The target is an Mth938-like domain-containing protein from Hyphomicrobiales, possibly represented here by a single domain.

Target sequence: MSHRGSILALPSGIRAITLDNITDIDAALIDLALAEPAGLDILIIGSGAQLTPISLTHKNKLKAAGVGCETMATGAAVRTYNLLTDEGRRAGALLIAVA

The site combines a helical stretch bearing Leu56, Thr57, Lys59, Asn60, Lys61 and Lys63 with loop residues Pro53 to Ser55 and a neighbouring patch around Thr23 and Asp31. The binder is an antibody Fv, numbered sequentially along each chain.

Starting design: VH: QVQLVESGGGVVQPGRSLRLSCASSGFTFSKYNMHWVRQPPGKGLEWVAFIYHDGGEKYYSDSVKGRFTISRDNSKNTVYLQMNSLRAEDTALYYCAREEIYEEGEFGLDYWGQGTLVTVSS VL: EIVLTQSPSSLSASVQDRVTITCRASQVINHGLAWFQQKPGKAPKLLIYAASKLQSGVPSRFRGSGSGTDFTLTISSLQPEDFATYYCQQDLTYPLTFGGGTKVDIK

Computed backbone of the complex, before any changes:
Amino acid sequence: MSHRGSILALPSGIRAITLDNITDIDAALIDLALAEPAGLDILIIGSGAQLTPISLTHKNKLKAAGVGCETMATGAAVRTYNLLTDEGRRAGALLIAVA
Amino acid sequence: QVQLVESGGGVVQPGRSLRLSCASSGFTFSKYNMHWVRQPPGKGLEWVAFIYHDGGEKYYSDSVKGRFTISRDNSKNTVYLQMNSLRAEDTALYYCAREEIYEEGEFGLDYWGQGTLVTVSS
Amino acid sequence: EIVLTQSPSSLSASVQDRVTITCRASQVINHGLAWFQQKPGKAPKLLIYAASKLQSGVPSRFRGSGSGTDFTLTISSLQPEDFATYYCQQDLTYPLTFGGGTKVDIK
Repeated sequence: MSHRGSILALPSGIRAITLDNITDIDAALIDLALAEPAGLDILIIGSGAQLTPISLTHKNKLKAAGVGCETMATGAAVRTYNLLTDEGRRAGALLIAVA
Repeated sequence: QVQLVESGGGVVQPGRSLRLSCASSGFTFSKYNMHWVRQPPGKGLEWVAFIYHDGGEKYYSDSVKGRFTISRDNSKNTVYLQMNSLRAEDTALYYCAREEIYEEGEFGLDYWGQGTLVTVSS
Repeated sequence: EIVLTQSPSSLSASVQDRVTITCRASQVINHGLAWFQQKPGKAPKLLIYAASKLQSGVPSRFRGSGSGTDFTLTISSLQPEDFATYYCQQDLTYPLTFGGGTKVDIK
């Protein structure tokens, strides 16, 4: 997978997003991931060049919906997402672009 | 109606251990995450530890990590703080606090106990 | 670790004054900020969560505002019972951190 901007990859499709930083994630973006028709087991968060944690508000919301959350640098996130989808997991990825 | 009562504080020498308890009533304890927050005499508040409602996740401030252990017994409606290798800078009033999670994942420490005093001195 | 800087550290005001307390975060915390009131010898009391949402049972004269890095607690008409120290707290990420406090004395 190649990306030149931040993306949200879901089982239903991949879409570009206009976020430069993990702190710009809002509730609407989390709601979009949670609206996935087939459901979501895990959302992988690529926080950019270095690991930056997702907000506790967003983590709580994902957890309440039964969605696992793993945060890592974007490069590692891409690799992890590809492994999970290859294993047939219902995985998503929210990938903040590396500048 | 919601009540949190801390106990187990006292005066101890450096390097010793204490176990704090926080007994709860007036709510379904097993549904709530719990925190410990401390306040050195005459100073501000410092977050200490967190435990998830089922006991599965725990987080600690860097100042206590490796020395303190938070735990809970949902059958006794009680949260604990095991404090090992105590230092003078651990001297504080220790509060337990309940975490309310609101609809969009926001949270607040909405009920606190009265606190139990721990004094670590030679 | 996210540092919260409160100002002023103390203030004196008259009953019915408008009081404003500020809290600045060392990095963007969006809406992850709470305000607490602590009276002498008492536990802290939650006033505001998520920067601007009023906790149940808290008088409407308390209002939180701000987002990002700059936050304000406003008391629109100070009452004698509002003599207390006020703390902001960030809850964006662990470790949770508190501001240094603002002591409000009533003249």

Initially, heavy-chain CDR-H2 faces target Lys59 and Lys63, CDR-H3 meets Leu56, Asn60 and Lys61, and the light chain reaches Thr23, Ser55 and Leu56. Each round modifies the best design so far, the incumbent, and is compared with it. Nothing is measured in the laboratory: every structure and outcome comes from computational prediction of the interface.

## Round 1: Both chains

Heavy-chain I101N and E106A, together with light-chain N30H, make the modelled interface deteriorate sharply. Previously, heavy-chain Ile101 packs against target Asn60, heavy-chain Glu106 grazes target Thr57, and light-chain Asn30 hydrogen-bonds to the backbone of target Thr23. The variant has no reliable pose, so its contacts cannot be read and no single substitution can be blamed.

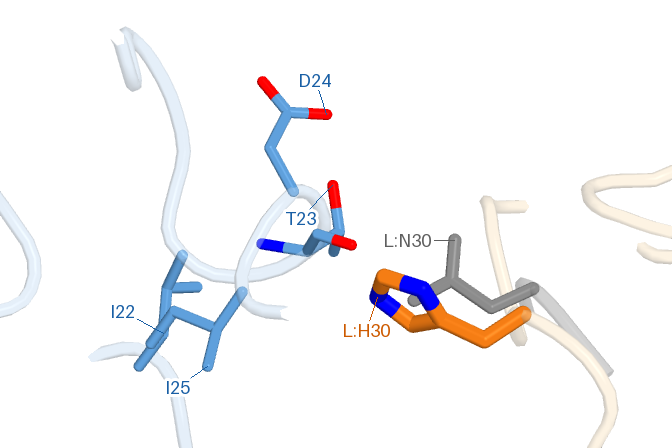
Light-chain N30H is overlaid on the incumbent's pose near target Ile22 to Ile25, with the old side chain gray, the new one orange and the target blue. Throughout, dashed lines are the polar contacts of just the one model drawn; the text counts only contacts that most of the models share.

## Round 2: Heavy-chain Glu104

With heavy-chain E104D, the modelled interface deteriorates severely. Glu104, in CDR-H3, forms a salt bridge with target Lys61 despite lying near the like-charged target Asp31. Aspartate keeps the charge but is one methylene shorter. Reach may therefore matter, although the variant cannot be placed well enough to check.

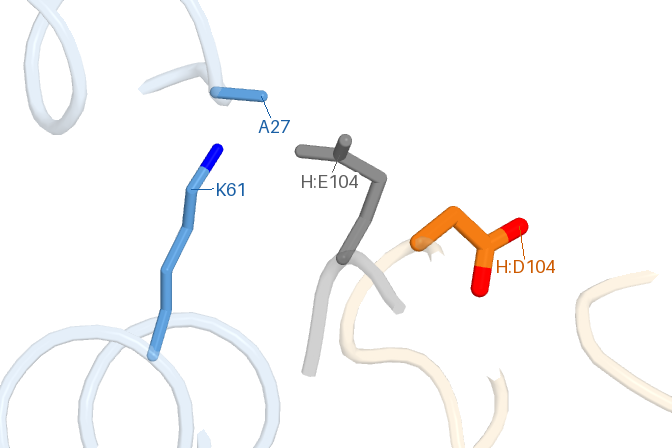
Heavy-chain E104D is overlaid on the incumbent's pose beside target Ala27 and Lys61.

## Round 3: Heavy-chain Tyr52

The substitution Y52R in heavy-chain CDR-H2 causes the modelled interface to deteriorate. Tyrosine packs against target Lys63, whereas arginine brings a positive charge close to that lysine. Repulsion is the likely cost.

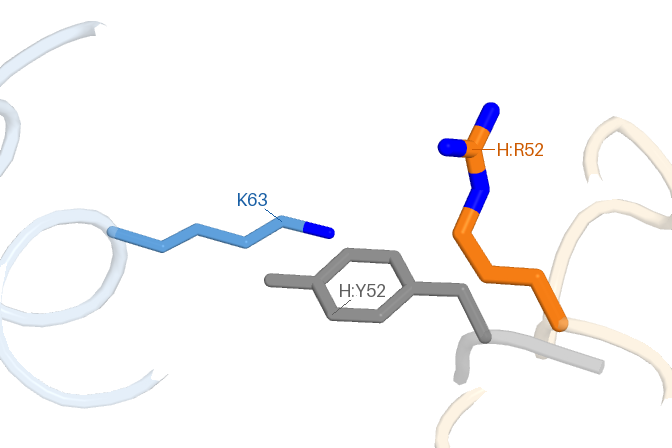
Heavy-chain Y52R is shown with target Lys63.

## Round 4: Heavy-chain Phe107

Heavy-chain F107Y produces a large deterioration in the modelled interface. Phe107, in CDR-H3, rests against target Leu56, a natural pairing of nonpolar groups. The added hydroxyl may be hard to accommodate there, but the prediction offers no dependable arrangement to confirm this.

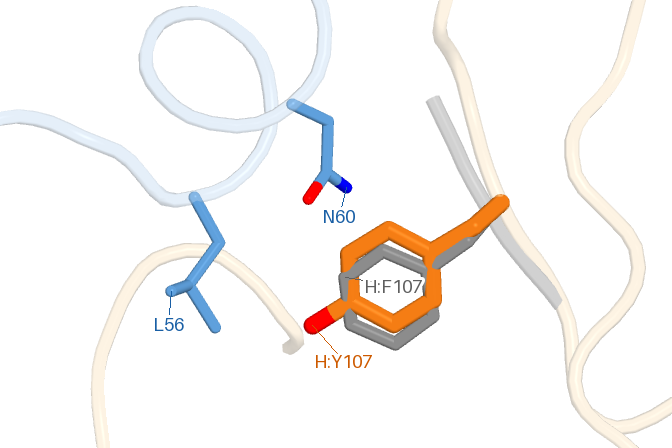
Heavy-chain F107Y is overlaid on the incumbent's pose near target Leu56 and Asn60.

## Round 5: Heavy-chain Gly105

When heavy-chain G105Y is introduced, the modelled interface deteriorates. The backbone hydrogen bond from this CDR-H3 position to target Asn60 survives, and the new ring packs against target Asn60, Lys61 and Ala64. However, heavy-chain Glu104 moves away from target Asp31 and loses its salt bridge to Lys61, while heavy-chain Phe107 leaves target Leu56. The added packing apparently fails to repay those lost interactions.

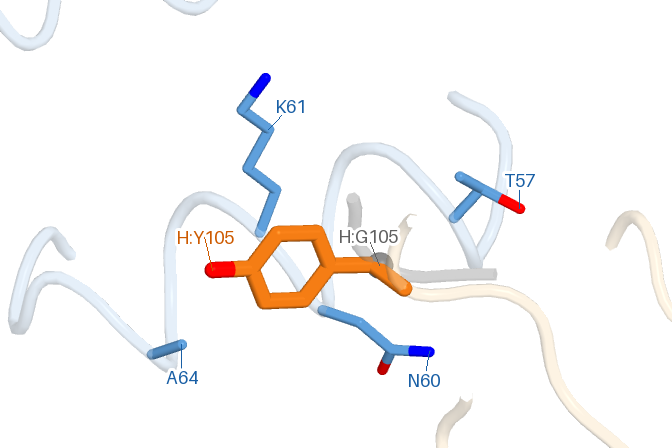
Heavy-chain G105Y is shown among target Thr57, Asn60, Lys61 and Ala64.

## Round 6: A methyl at position 105

Under heavy-chain G105A, the modelled interface deteriorates drastically. Glycine's backbone bonds to target Asn60, but the alanine variant has no trustworthy placement. Bulk alone cannot explain this, since the larger tyrosine does less harm. The loop may depend on backbone angles that glycine adopts most easily.

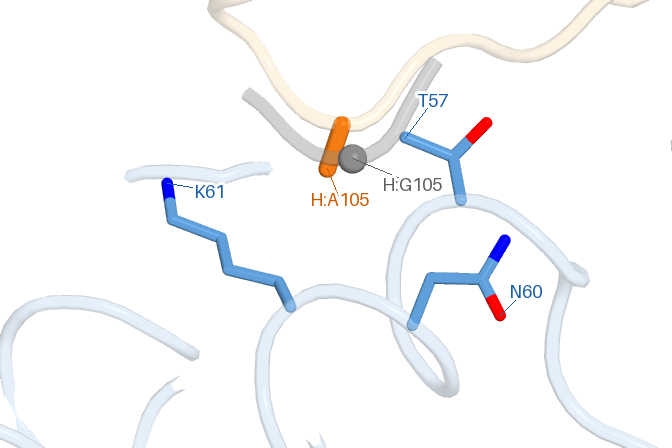
Heavy-chain G105A is shown near target Thr57, Asn60 and Lys61.

## Round 7: An acid at position 52

Heavy-chain Y52E improves the modelled interface and becomes the incumbent. A salt bridge to target Lys63 replaces tyrosine's packing against it. Together with the arginine result, this suggests that the lysine favors a partner complementary to its positive charge.

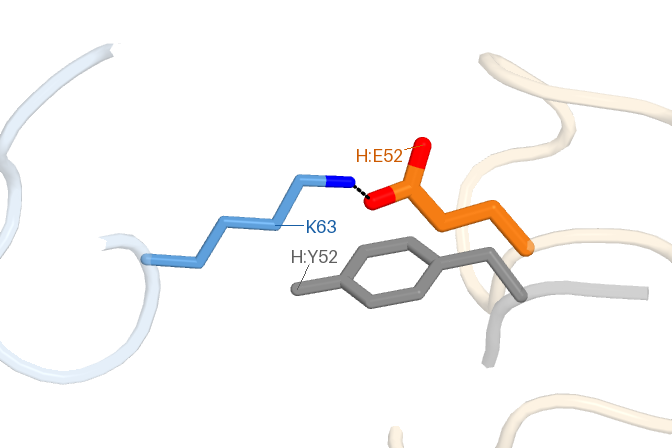
Heavy-chain Y52E is shown with target Lys63.

## Round 8: Heavy-chain positions 59, 105 and 106

The modelled interface deteriorates greatly with heavy-chain Y59I, G105D and E106Y combined. In the incumbent, Tyr59 hydrogen-bonds to target Lys59, Gly105 bonds to target Asn60, and Glu106 lightly brushes target Thr57. Isoleucine lacks tyrosine's hydroxyl, and the glycine is already known to be sensitive. Either could contribute, but the variant's pose is too uncertain to interpret.

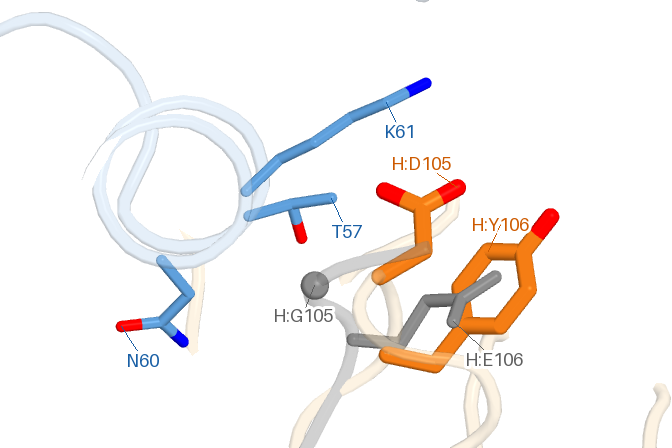
Heavy-chain G105D and E106Y are overlaid on the incumbent's pose near target Thr57, Asn60 and Lys61.

## Round 9: Heavy-chain positions 57, 101 and 105

Combining heavy-chain E57S, I101L and G105M makes the modelled interface deteriorate steeply. Serine cannot reproduce Glu57's salt bridges to target Lys59 and Lys63, and the other substitutions alter residues that contact target Asn60. No credible pose emerges. Losing glycine might suffice, but the effects are not separated.

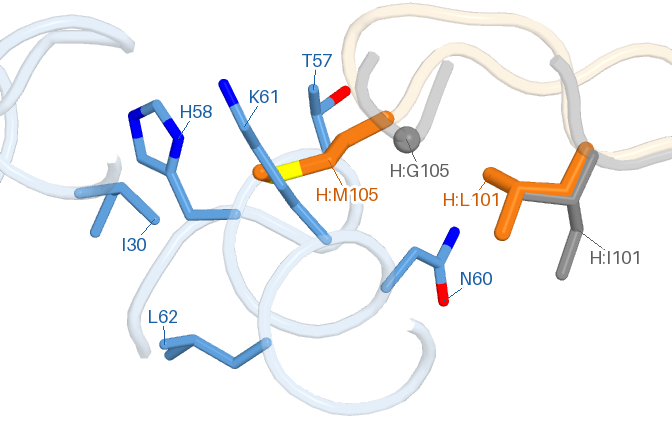
Heavy-chain G105M and I101L are overlaid on the incumbent's pose near target Thr57, Asn60 and Lys61.

## Round 10: Light-chain Leu92

With light-chain L92Y, the modelled interface improves, and the substitution is carried forward alongside heavy-chain Glu52. Like leucine, tyrosine at this CDR-L3 position packs on target Ser55 and keeps a backbone-to-backbone hydrogen bond with target Leu56. The gains appear nearby: light-chain Val28 now meets target Thr23, and light-chain Thr93 meets target Pro53. The broader ring may seat the light-chain loops more snugly.

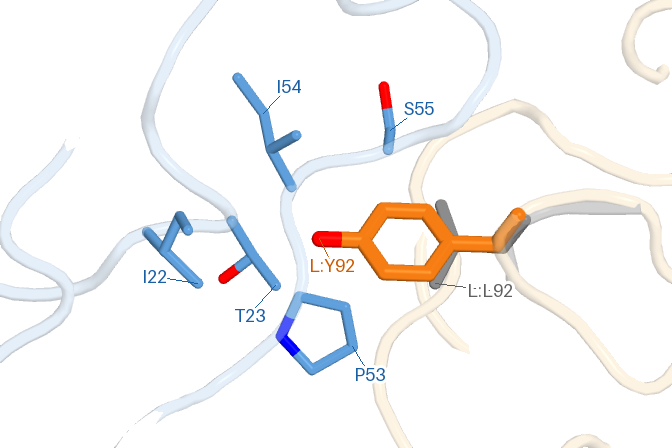
Light-chain L92Y is shown near target Ile22, Thr23 and Pro53 to Ser55.

## Round 11: Chain length at position 52

Heavy-chain E52D leaves the modelled interface essentially unchanged, so the incumbent keeps glutamate. Both acids form a salt bridge with target Lys63. The flexible lysine can presumably meet either, a tolerance not seen at heavy-chain position 104.

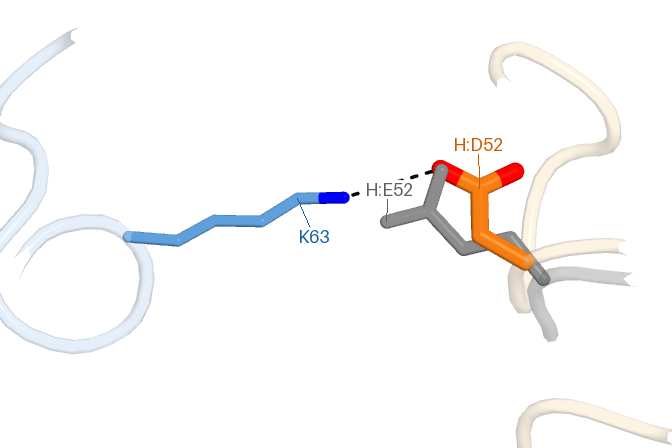
Heavy-chain E52D is shown with target Lys63.

## Round 12: Light-chain Tyr94

After light-chain Y94L, the modelled interface deteriorates. Leucine still packs against target Leu56, but heavy-chain Glu57 loses its salt bridges to target Lys59 and Lys63, and heavy-chain Tyr59 loses its hydrogen bond to target Lys59. The CDR-L3 tyrosine thus seems to help position CDR-H2 against the target.

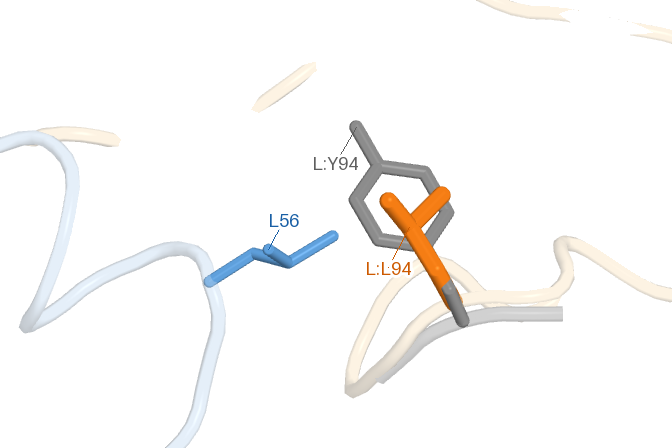
Light-chain Y94L is shown with target Leu56.

## Round 13: Polar positions in both chains

Heavy-chain E52Q and E106D, with light-chain D91T, improve the modelled interface, and all three enter the incumbent. Gln52 trades the salt bridge to target Lys63 for a hydrogen bond. Asp106 hydrogen-bonds to target Thr57, which glutamate only skims. Light-chain residue 91 remains in marginal contact with target Leu56. The bond to Thr57 is a plausible benefit, but credit belongs to the combination, which also shows that position 52 need not be charged in this setting.

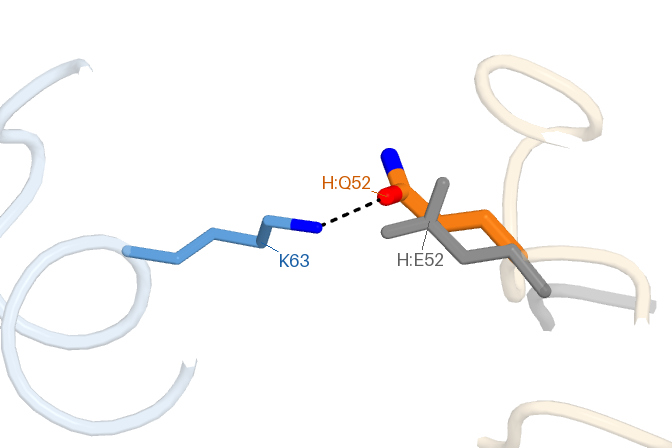
Heavy-chain E52Q is shown with target Lys63.

## Round 14: A nonpolar residue at position 104

Heavy-chain E104I brings a severe deterioration of the modelled interface. Isoleucine removes the like-charge pairing with target Asp31 but forfeits the salt bridge to target Lys61, which it scarcely contacts. A new hydrogen bond from light-chain Tyr92 to the backbone of target Pro53 does not compensate. Taken with the aspartate result, this implies that both charge and reach matter here.

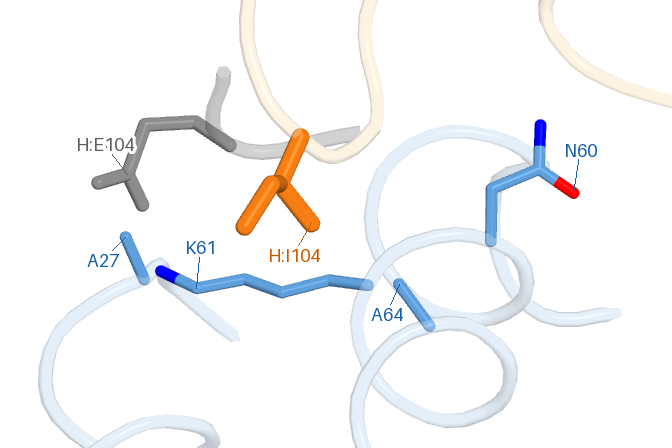
Heavy-chain E104I is shown among target Ala27, Asn60, Lys61 and Ala64.

## Round 15: Light-chain Tyr92

The reversion Y92L in the light chain makes the modelled interface deteriorate. Contacts with target Ser55 and Leu56 persist, but light-chain Thr93 no longer packs on target Pro53. This supports the inference that tyrosine helps through its neighbours.

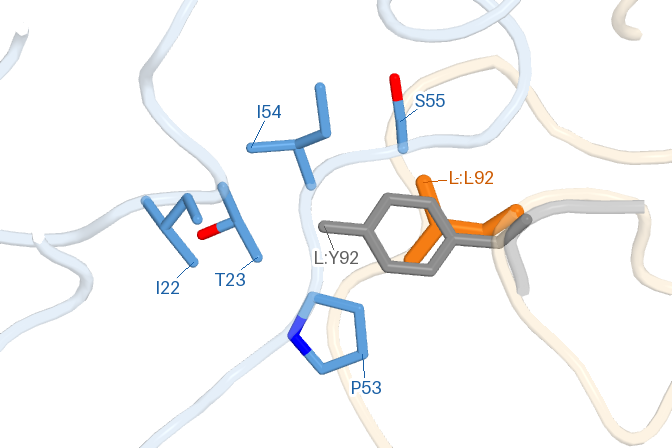
Light-chain Y92L is shown near target Ile22, Thr23 and Pro53 to Ser55.

The best design overall is that of round 13, carrying heavy-chain Y52Q and E106D and light-chain D91T and L92Y. Its modelled interface is greatly improved over the start and is predicted with confidence.

Final design: VH: QVQLVESGGGVVQPGRSLRLSCASSGFTFSKYNMHWVRQPPGKGLEWVAFIQHDGGEKYYSDSVKGRFTISRDNSKNTVYLQMNSLRAEDTALYYCAREEIYEEGDFGLDYWGQGTLVTVSS VL: EIVLTQSPSSLSASVQDRVTITCRASQVINHGLAWFQQKPGKAPKLLIYAASKLQSGVPSRFRGSGSGTDFTLTISSLQPEDFATYYCQQTYTYPLTFGGGTKVDIK

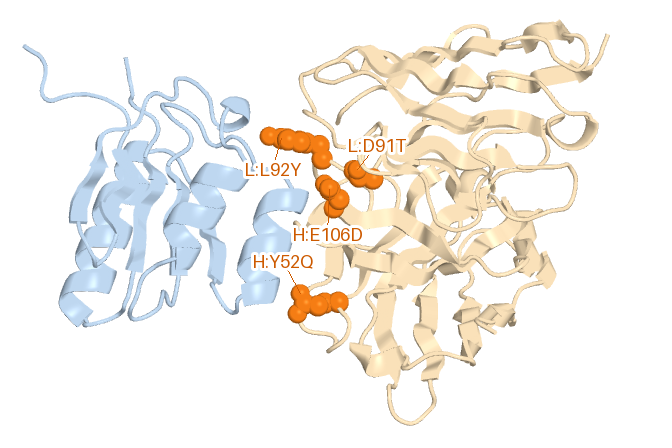
The final complex shows the target in pale blue and the binder in pale orange, with side chains that differ from the start as orange spheres.

For this target, the predictions favor acidic or polar partners for the lysines. In the heavy chain, that means glutamate at 104 for target Lys61, and an acid at 52 for target Lys63, or glutamine when accompanied by heavy-chain Asp106 and light-chain Thr91. Heavy-chain Glu57 and Tyr59 engage target Lys59, heavy-chain Ile101 meets target Asn60, and light-chain Asn30 bonds to target Thr23, although none is tested alone. The models also favor glycine at heavy-chain 105, heavy-chain Phe107 and light-chain Tyr94 against target Leu56, and tyrosine at light-chain 92 beside target Ser55.

They disfavor a positive charge facing target Lys63, a shorter acid or nonpolar residue at heavy-chain 104, a side chain at heavy-chain 105, a hydroxyl on heavy-chain Phe107, and leucine in place of the light-chain tyrosines at 92 and 94.